The starting design was a nanobody of 123 residues, set against a mostly β-stranded surface of a dirigent protein from Nepetoideae, possibly a single domain of it. Changes in binding were judged from computed structures, so poses and outcomes alike were predictions rather than measurements.

Target sequence: MARKLMLFHMLMALSMLTARLEARGKFPIVHFIDAMSRPIDLHIRSGGLSSSAQLQPGQDYGMRLKVDDVHSVMSVCGSTFASFNAYEPARDKGYAAVFWRGSYKGFYMSHNKVHWNLVARWEYE

Starting nanobody: QVQLVESGGGLVQAGGSLRLSCAASGSFYYILIMGWYRQAPGKERELVAAIRSFGRTNYADSVKGRFTISRDNAKNTVYLQMNSLKPEDTAVYYCNFLVVIESGGRNRLKRYWGKGTPVTVSS

A model of the two together, with the target as the first chain:
């Protein structure tokens, strides 16, 4: 009984350590959250690659990074625009996730969904 | 950096149709908005139609139901299908793209204009 339980705990600890070591080499997931009552367009660029997504009110879109490089965003909501770096290696590497919340003032950023900083305001062209 | 080339203008009788095209070439990241403006002699340039990258459209009241804007993102091309043309549609038609470019290490928005394509609708 005691020997089997100890072996189980050691195997669980090794499995958790292995998962942590494997995760350390991976990029964070970048989340975009539409906290507005209207759609938000995202145009994302990194390393010569580009992509676009449209968020609906309440949507949380998770993006996996293909490269460990700056991912810059130009966002559109109605007649207004916001520009920000959704991922920066120096700021974000080492976190499990980066969260971006599009609200009426602009985009707030967080690594934990508890503490939010306003990073980019909506602007007219 | 970015050049816009219109085509498809010309002379048409009232009630007829024309299809305008405008293609972008050059160095840019995205075209956020593709649009058509027109300017008749003695008048200010006015918006005719615009289309966003996800297909949301906006039309001047005077052309609703008669004109249709569409875009081909792979070809960086906007189209304006103009049906049921009227003499008051006579103008020089300009395409206009709102484009994301890199300037000074930042994403910037810049508008580019075509040189214009004349459309004449005869009675």
């Amino acid at each position: 009984m005691a020997r089997k339980l100890m072996l189980f705990h050691m195997l669980m600890a090794l499995s958790m350590l292995t998962a942590r070591l494997e995760a350390r080499g991976k990029f964070p997931i970048v989340h975009f959250i539409d906290a507005m009552s209207r759609p938000i367009d995202l145009h994302i660029r990194s390393g010569g690659l580009s992509s676009s997504a449209q968020l609906q009110p309440g949507q949380d879109y998770g993006m996996r990074l293909k490269v460990d490089d700056v991912h810059s965003v130009m966002s559109v909501c109605g007649s207004t625009f916001a520009s920000f770096n959704a991922y920066e290696p120096a700021r974000d590497k080492g976190y499990a996730a980066v969260f971006w919340r599009g609200s009426y003032k602009g985009f707030y950023m967080s690594h934990n969904k508890v503490h939010w900083n306003l990073v980019a305001r909506w602007e007219y062209e | 950096q970015v050049q816009l080339v219109e085509s498809g203008g010309g002379l048409v009788q009232a009630g007829g149709s024309l299809r305008l095209s405008c293609a972008a070439s050059g160095s840019f990241y995205y075209i956020l908005i593709m649009g058509w403006y027109r300017q008749a002699p003695g008048k200010e340039r006015e918006l005719v139609a615009a289309i966003r990258s996800f297909g949301r459209t906006n039309y001047a009241d005077s052309v609703k139901g008669r004109f249709t804007i569409s875009r081909d993102n792979a070809k960086n091309t906007v189209y304006l299908q103009m049906n049921s043309l009227k003499p008051e549609d006579t103008a020089v038609y300009y395409c206009n793209f709102l484009v994301v470019i890199e300037s000074g290490g930042r994403n910037r928005l810049k508008r580019y204009w075509g040189k214009g394509t004349p459309v004449t609708v005869s009675s």

Residues were numbered sequentially along each chain, not by an antibody scheme. In CDR1, Tyr29, Tyr30 and Leu32 covered a patch around the target's His43 and Arg45. In CDR2, Phe54 lay across the target's Asp41, Ser52, Ala53 and Gln54, while Arg52 and Ser53 made hydrogen bonds. CDR3 brought Leu98, Val100 and Leu109 against the patch formed by the target's Met74 and Phe81, with polar contacts from Asn107 and Arg111. Each design was made from, and compared with, the best one so far, called the reference.

With Asn107Leu and Lys110Arg, the binder was predicted to outperform the starting design. Asn107 had hydrogen-bonded to the target's Arg45 and Ser72. Leucine instead rested on Ser72, Val73 and Met74 and made a backbone hydrogen bond to Ser83, while the binder's Tyr29 lost its hydrogen bond to Arg45. Position 110 had no lasting contact either way, so nonpolar packing at 107 seemed the likelier cause, though it was not isolated. Both swaps entered the reference.

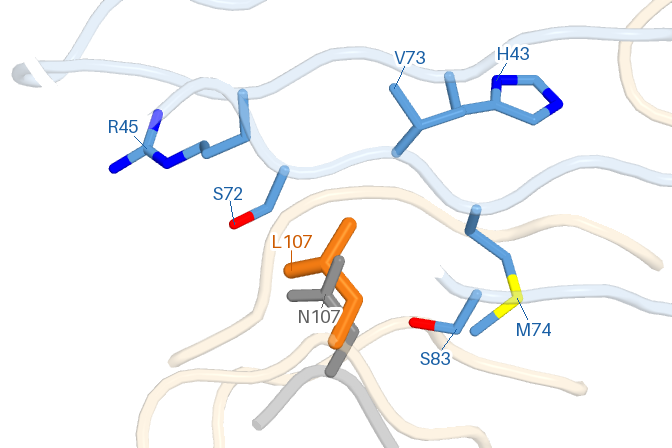
Asn107Leu beside the target's Arg45, Ser72, Val73, Met74 and Ser83, with the old side chain gray, the new one orange and target residues blue. Here and below, any dashes link polar atoms that lie close in one sampled model; some don't hold up in repeat predictions, and the text doesn't count them.

Predicted affinity after Leu98Thr and Arg111Trp was reduced. Leu98 had leaned on the target's Phe81 and Glu125, and Arg111 had formed a salt bridge with Glu125. Neither replacement held a contact. The return of the binder's Tyr29 hydrogen bond to Arg45 apparently could not offset the lost packing and charge pairing.

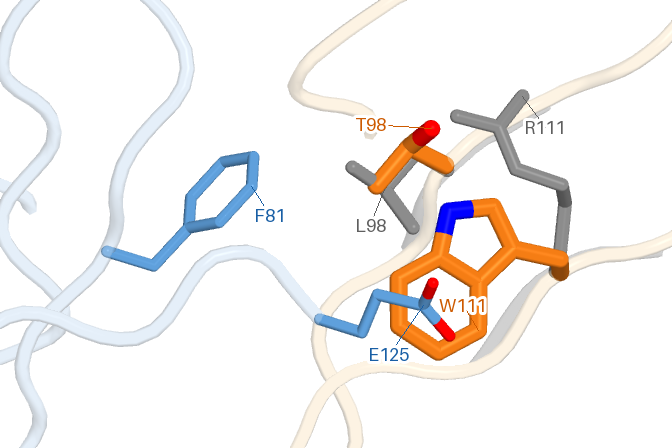
Leu98Thr and Arg111Trp with the target's Phe81 and Glu125.

According to the model, Phe54Ile and Leu107His likely diminished binding greatly. No reliable pose emerged, so the new contacts could not be read. The swaps removed a flat ring from the target's Ser52 to Gln54 stretch and put a polar ring in place of the leucine on Val73 and Met74, and either could have been costly.

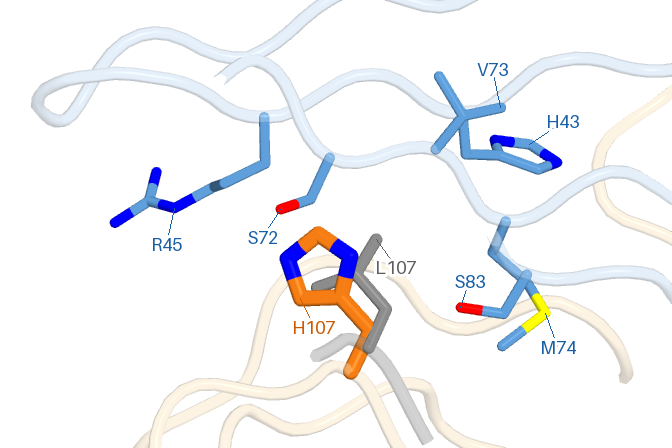
Leu107His, laid onto the earlier pose, near the target's Ser72, Val73 and Met74.

Tyr29Phe with Phe54Gly sharply weakened predicted affinity. Again the model could not place the binder with confidence. Position 29, on the target's Arg45, lost only a hydroxyl, whereas position 54 lost its whole side chain, making it the more obvious suspect, though an unproven one.

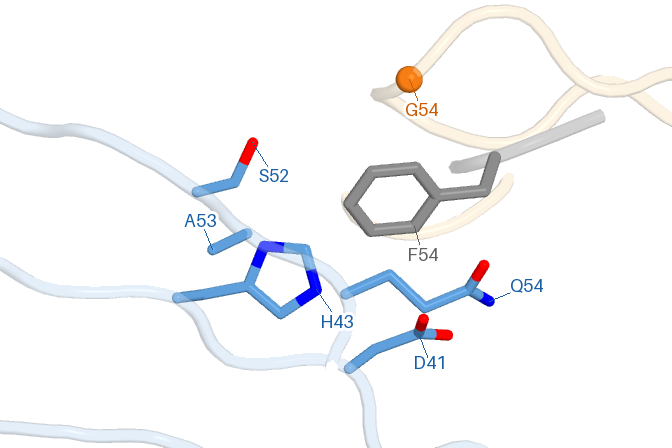
Phe54Gly with the target's Asp41, Ser52, Ala53 and Gln54.

With Tyr30Phe and Leu32Ile, computed binding came out much stronger than for the reference. Tyr30 had touched the target's His43 and Ser50 and hydrogen-bonded to the backbone of Ile44 and Ser51. Phenylalanine gave up those bonds but lay against His43, Ile44, Arg45 and Ser50, suggesting that a ring without the hydroxyl fitted this strand surface better. Ile32 kept leucine's contacts with the target's His43 and Val76 but not Phe81. The credit could not be divided, and both swaps were carried into the new reference.

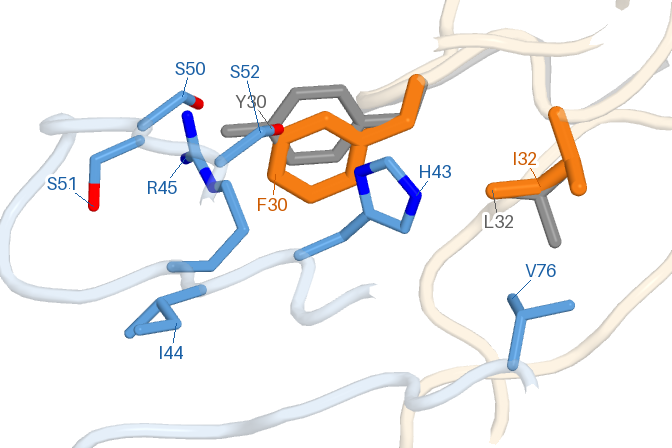
Tyr30Phe and Leu32Ile among the target's His43, Ile44, Arg45, Ser50 and Val76.

The design carrying Tyr29Phe and Phe54Trp was predicted to underperform the reference by a wide margin. Tryptophan touched the same target residues as Phe54 had. Phe29, however, spread from the target's Arg45 onto His43, Ile44 and Ser50, while the binder's Phe30 lost Ile44, Arg45 and Ser50. The neighbouring rings appeared to compete for one site, although the bulkier tryptophan may also have mattered.

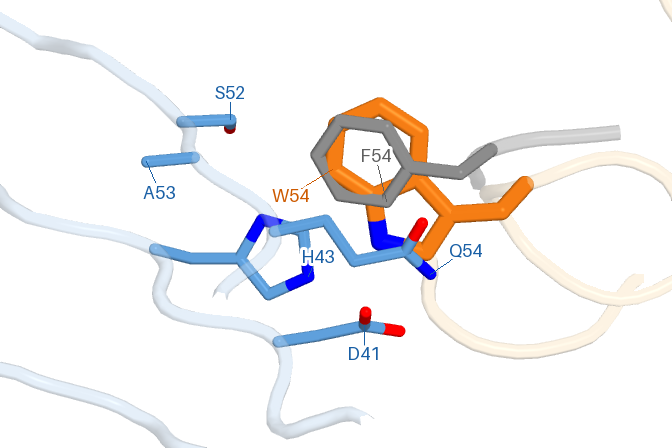
Phe54Trp with the target's Asp41, Ser52, Ala53 and Gln54.

After Tyr29Phe and Arg52Asp, modelled affinity was greatly reduced. Arg52 had hydrogen-bonded to the backbone of the target's Gly78. Aspartate lost that bond and brought a negative charge close to the target's Asp41, a probable repulsion. Phe29 again extended onto His43 and Ile44, and the binder's Phe54 also reached His43, but the added packing did not translate into a gain.

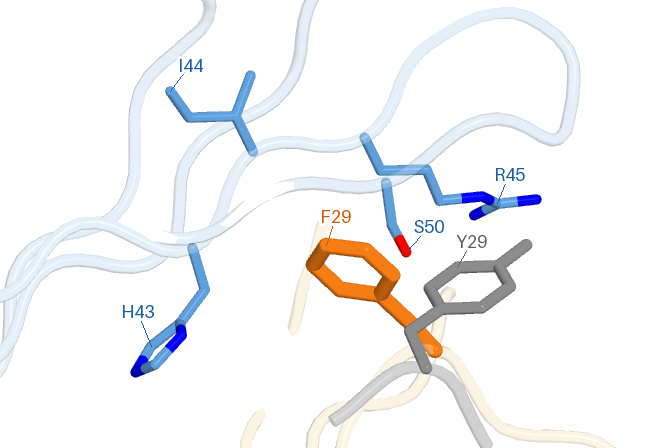
Tyr29Phe with the target's His43, Ile44, Arg45 and Ser50.

The model indicated that Tyr29Arg and Leu98Ile likely cost a great deal of binding. Arg29 still lay against the target's Arg45, but now set one positive charge beside another. Ile98, branched nearer the backbone than leucine, lost the target's Phe81 and only grazed Glu125. A new salt bridge from the binder's Glu102 to Arg45 was seemingly too little compensation.

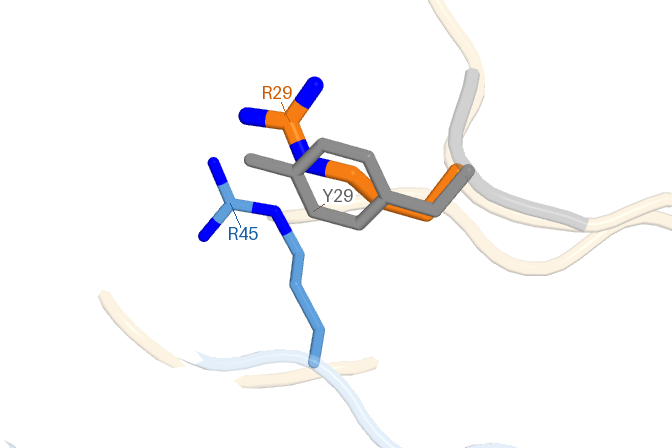
Tyr29Arg beside the target's Arg45.

Arg52Phe together with Leu107Tyr weakened the expected affinity severely. Phe52 rested on the target's Gly78 without arginine's hydrogen bond, and Tyr107 sat on Phe81 and Ser83, away from leucine's site. The whole pose shifted. The binder's Tyr29 met Met74 and its Ile33 and Leu98 met Ser79, but its Phe30 left Ile44, Arg45 and Ser50. The new contacts were presumably a poor exchange for the old.

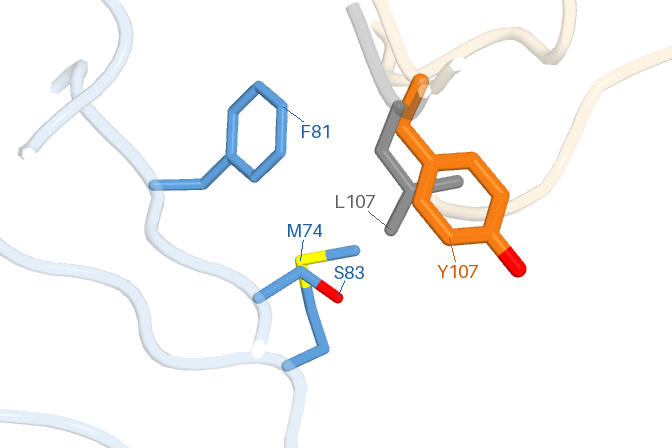
Leu107Tyr near the target's Met74, Phe81 and Ser83, with the old binder laid onto the new pose.

With Tyr29Thr and Leu98Phe, predicted binding came out weaker than for the reference. Threonine stayed on the target's Arg45, which also engaged the binder's Glu102 and Leu107 but lost its Phe30. Phe98 kept the target's Glu125 but not Phe81, and the binder's Leu109 came off Met74. A larger hydrophobic residue at 98 thus seemed no substitute for leucine's shape.

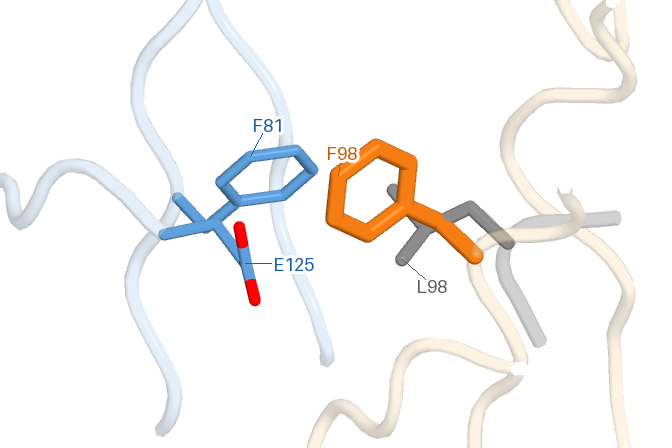
Leu98Phe with the target's Phe81 and Glu125.

A binder with Leu98Ala and Leu109Val was computed to underperform the reference. Alanine no longer reached the target's Phe81 or Glu125, whereas valine preserved the contacts of Leu109 with Met74 and Phe81. The binder's Ile32 also picked up Phe81. The contacts pointed to the gap at 98, although the shorter valine may have contributed.

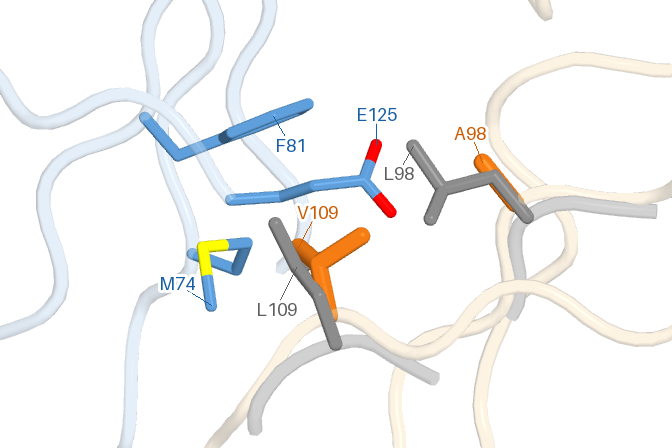
Leu109Val and Leu98Ala with the target's Met74, Phe81 and Glu125.

Expected affinity after Arg52Phe and Leu109Ala was lower. Phe52 only brushed the target's Val76 and Gly78, and the binder's Arg56 took over the hydrogen bond to the Gly78 backbone. Ala109 lost the target's Phe81 and scarcely reached Met74, while the binder's Ile32 traded His43 for Phe81. Poorer coverage of the hydrophobic patch was a plausible cause.

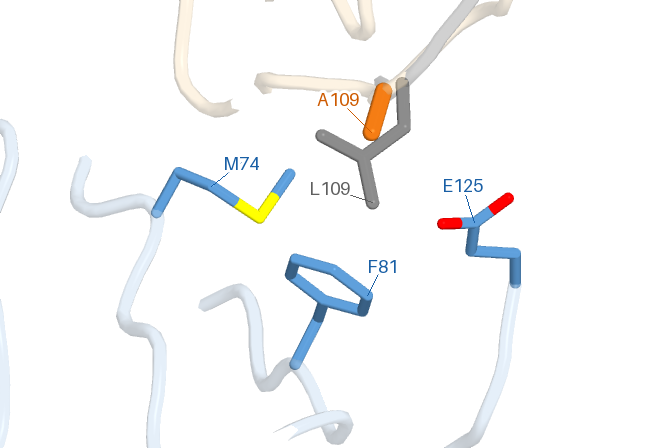
Leu109Ala with the target's Met74, Phe81 and Glu125.

By the model's account, Phe54Asn and Leu109Met likely diminished binding heavily. No trustworthy placement was found, leaving no contacts to explain the loss. Methionine remained a sizeable nonpolar residue for the target's Met74 and Phe81, so the small, polar asparagine at 54 was the greater chemical departure.

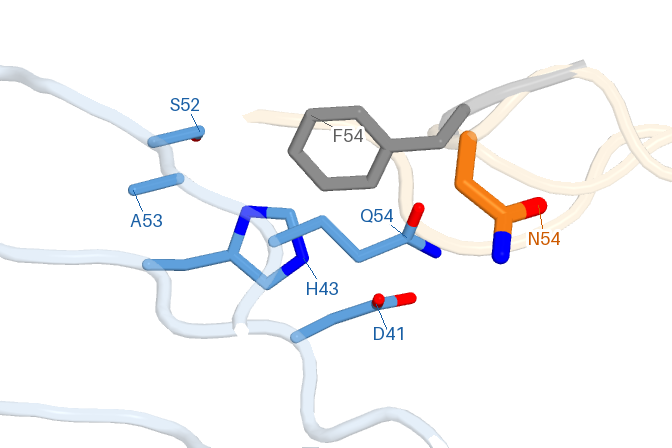
Phe54Asn, laid onto the earlier pose, near the target's Asp41, Ser52, Ala53 and Gln54.

Phe54Thr combined with Arg108Leu cut predicted affinity steeply. This pose too was uncertain. Arg108 had been only marginally in touch with the target's Met74, so the loss of the broad Phe54 ring seemed the likelier explanation.

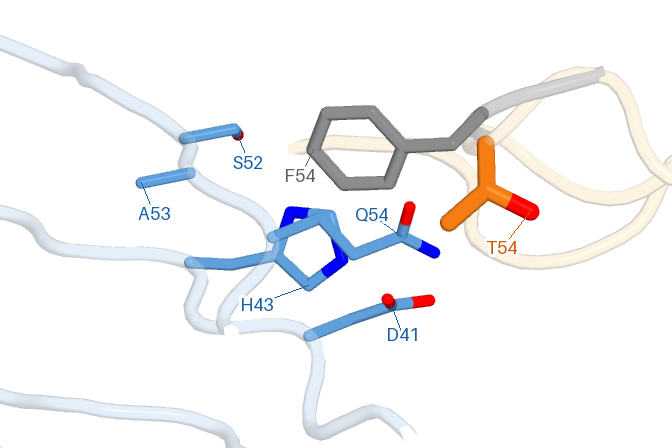
Phe54Thr, laid onto the earlier pose, near the target's Asp41, Ser52, Ala53 and Gln54.

With Phe30Leu and Phe54Leu, modelled binding came out far weaker than for the reference. The binder found no dependable pose. Both positions stayed hydrophobic, which suggested that at least one of the two sites, on either side of the target's His43, needed the breadth of an aromatic ring.

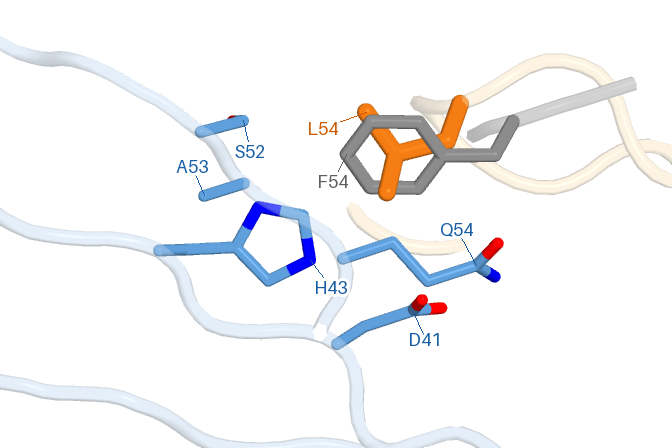
Phe54Leu with the target's Asp41, His43, Ser52, Ala53 and Gln54.

The pairing of Phe54Gly and Leu107Ser was predicted to fall far short of the reference. The model again settled on no convincing arrangement. Both swaps stripped away nonpolar surface, one from the target's Ser52 to Gln54 and the other from Ser72 to Met74, and their effects could not be separated.

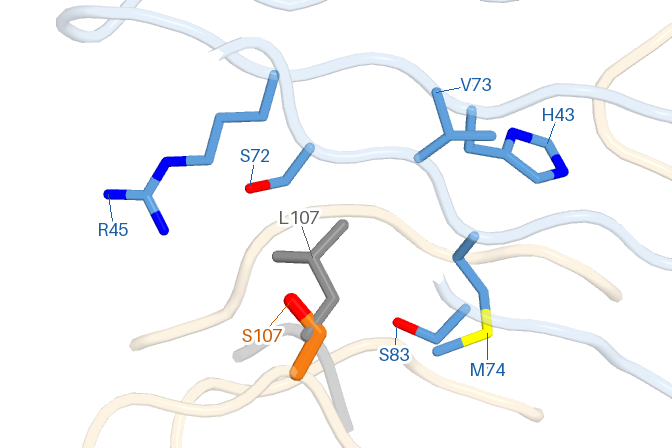
Leu107Ser with the target's Ser72, Val73, Met74 and Ser83.

Computed affinity after Phe30Ser and Leu107Trp was much reduced. Ser30 replaced the ring's broad packing with a hydrogen bond to the target's His43, which the binder's Ser53 also bonded. Trp107 kept the target's Ser72, Val73 and Met74 and added Arg45, but lacked the backbone bond to Ser83. Polar contacts and extra bulk apparently could not make up for what had been lost.

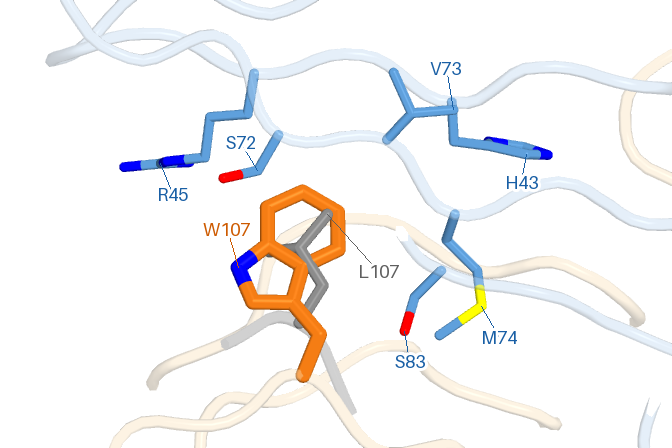
Leu107Trp with the target's Arg45, Ser72, Val73, Met74 and Ser83.

The best design overall carried Tyr30Phe, Leu32Ile, Asn107Leu and Lys110Arg. It was predicted to bind far better than the start, with a confidently modelled interface.

Final nanobody: QVQLVESGGGLVQAGGSLRLSCAASGSFYFIIIMGWYRQAPGKERELVAAIRSFGRTNYADSVKGRFTISRDNAKNTVYLQMNSLKPEDTAVYYCNFLVVIESGGRLRLRRYWGKGTPVTVSS

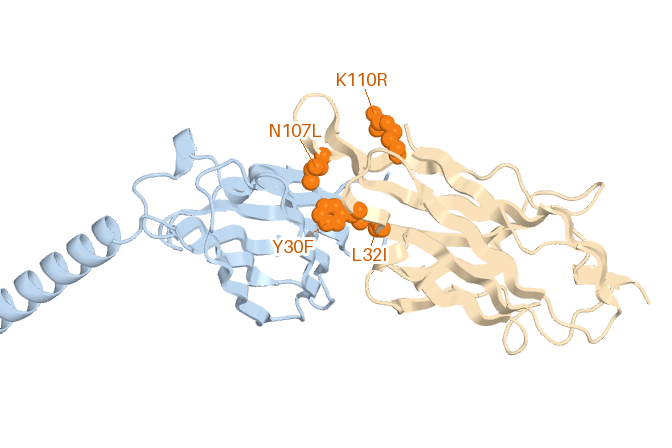
The final complex, with the target pale blue, the binder pale orange and the side chains that differ from the start as orange spheres.

Because swaps came in pairs, the preferences at single positions remained inferences. The predictions favored close, shape-matched packing on the target's strands, with phenylalanine at binder position 30 over His43, Ile44, Arg45 and Ser50, and another at 54 over Asp41 and Ser52 to Gln54. Every design that replaced Phe54 fared far worse. They also favored medium aliphatic side chains: Ile32 on the target's His43 and Val76, Leu107 on Ser72 to Met74, and Leu98, Val100 and Leu109 around Met74 and Phe81. Tyr29 on the target's Arg45, Arg52 bonded to the Gly78 backbone and Arg111 paired with Glu125 completed the preferred interface.

The predictions disfavored positive charge at 29 beside the target's Arg45, negative charge at 52 near its Asp41, and a phenylalanine at 29 that could crowd the binder's Phe30. They likewise counted against shrinking the main packing residues or replacing Leu98 and Leu107 with rings.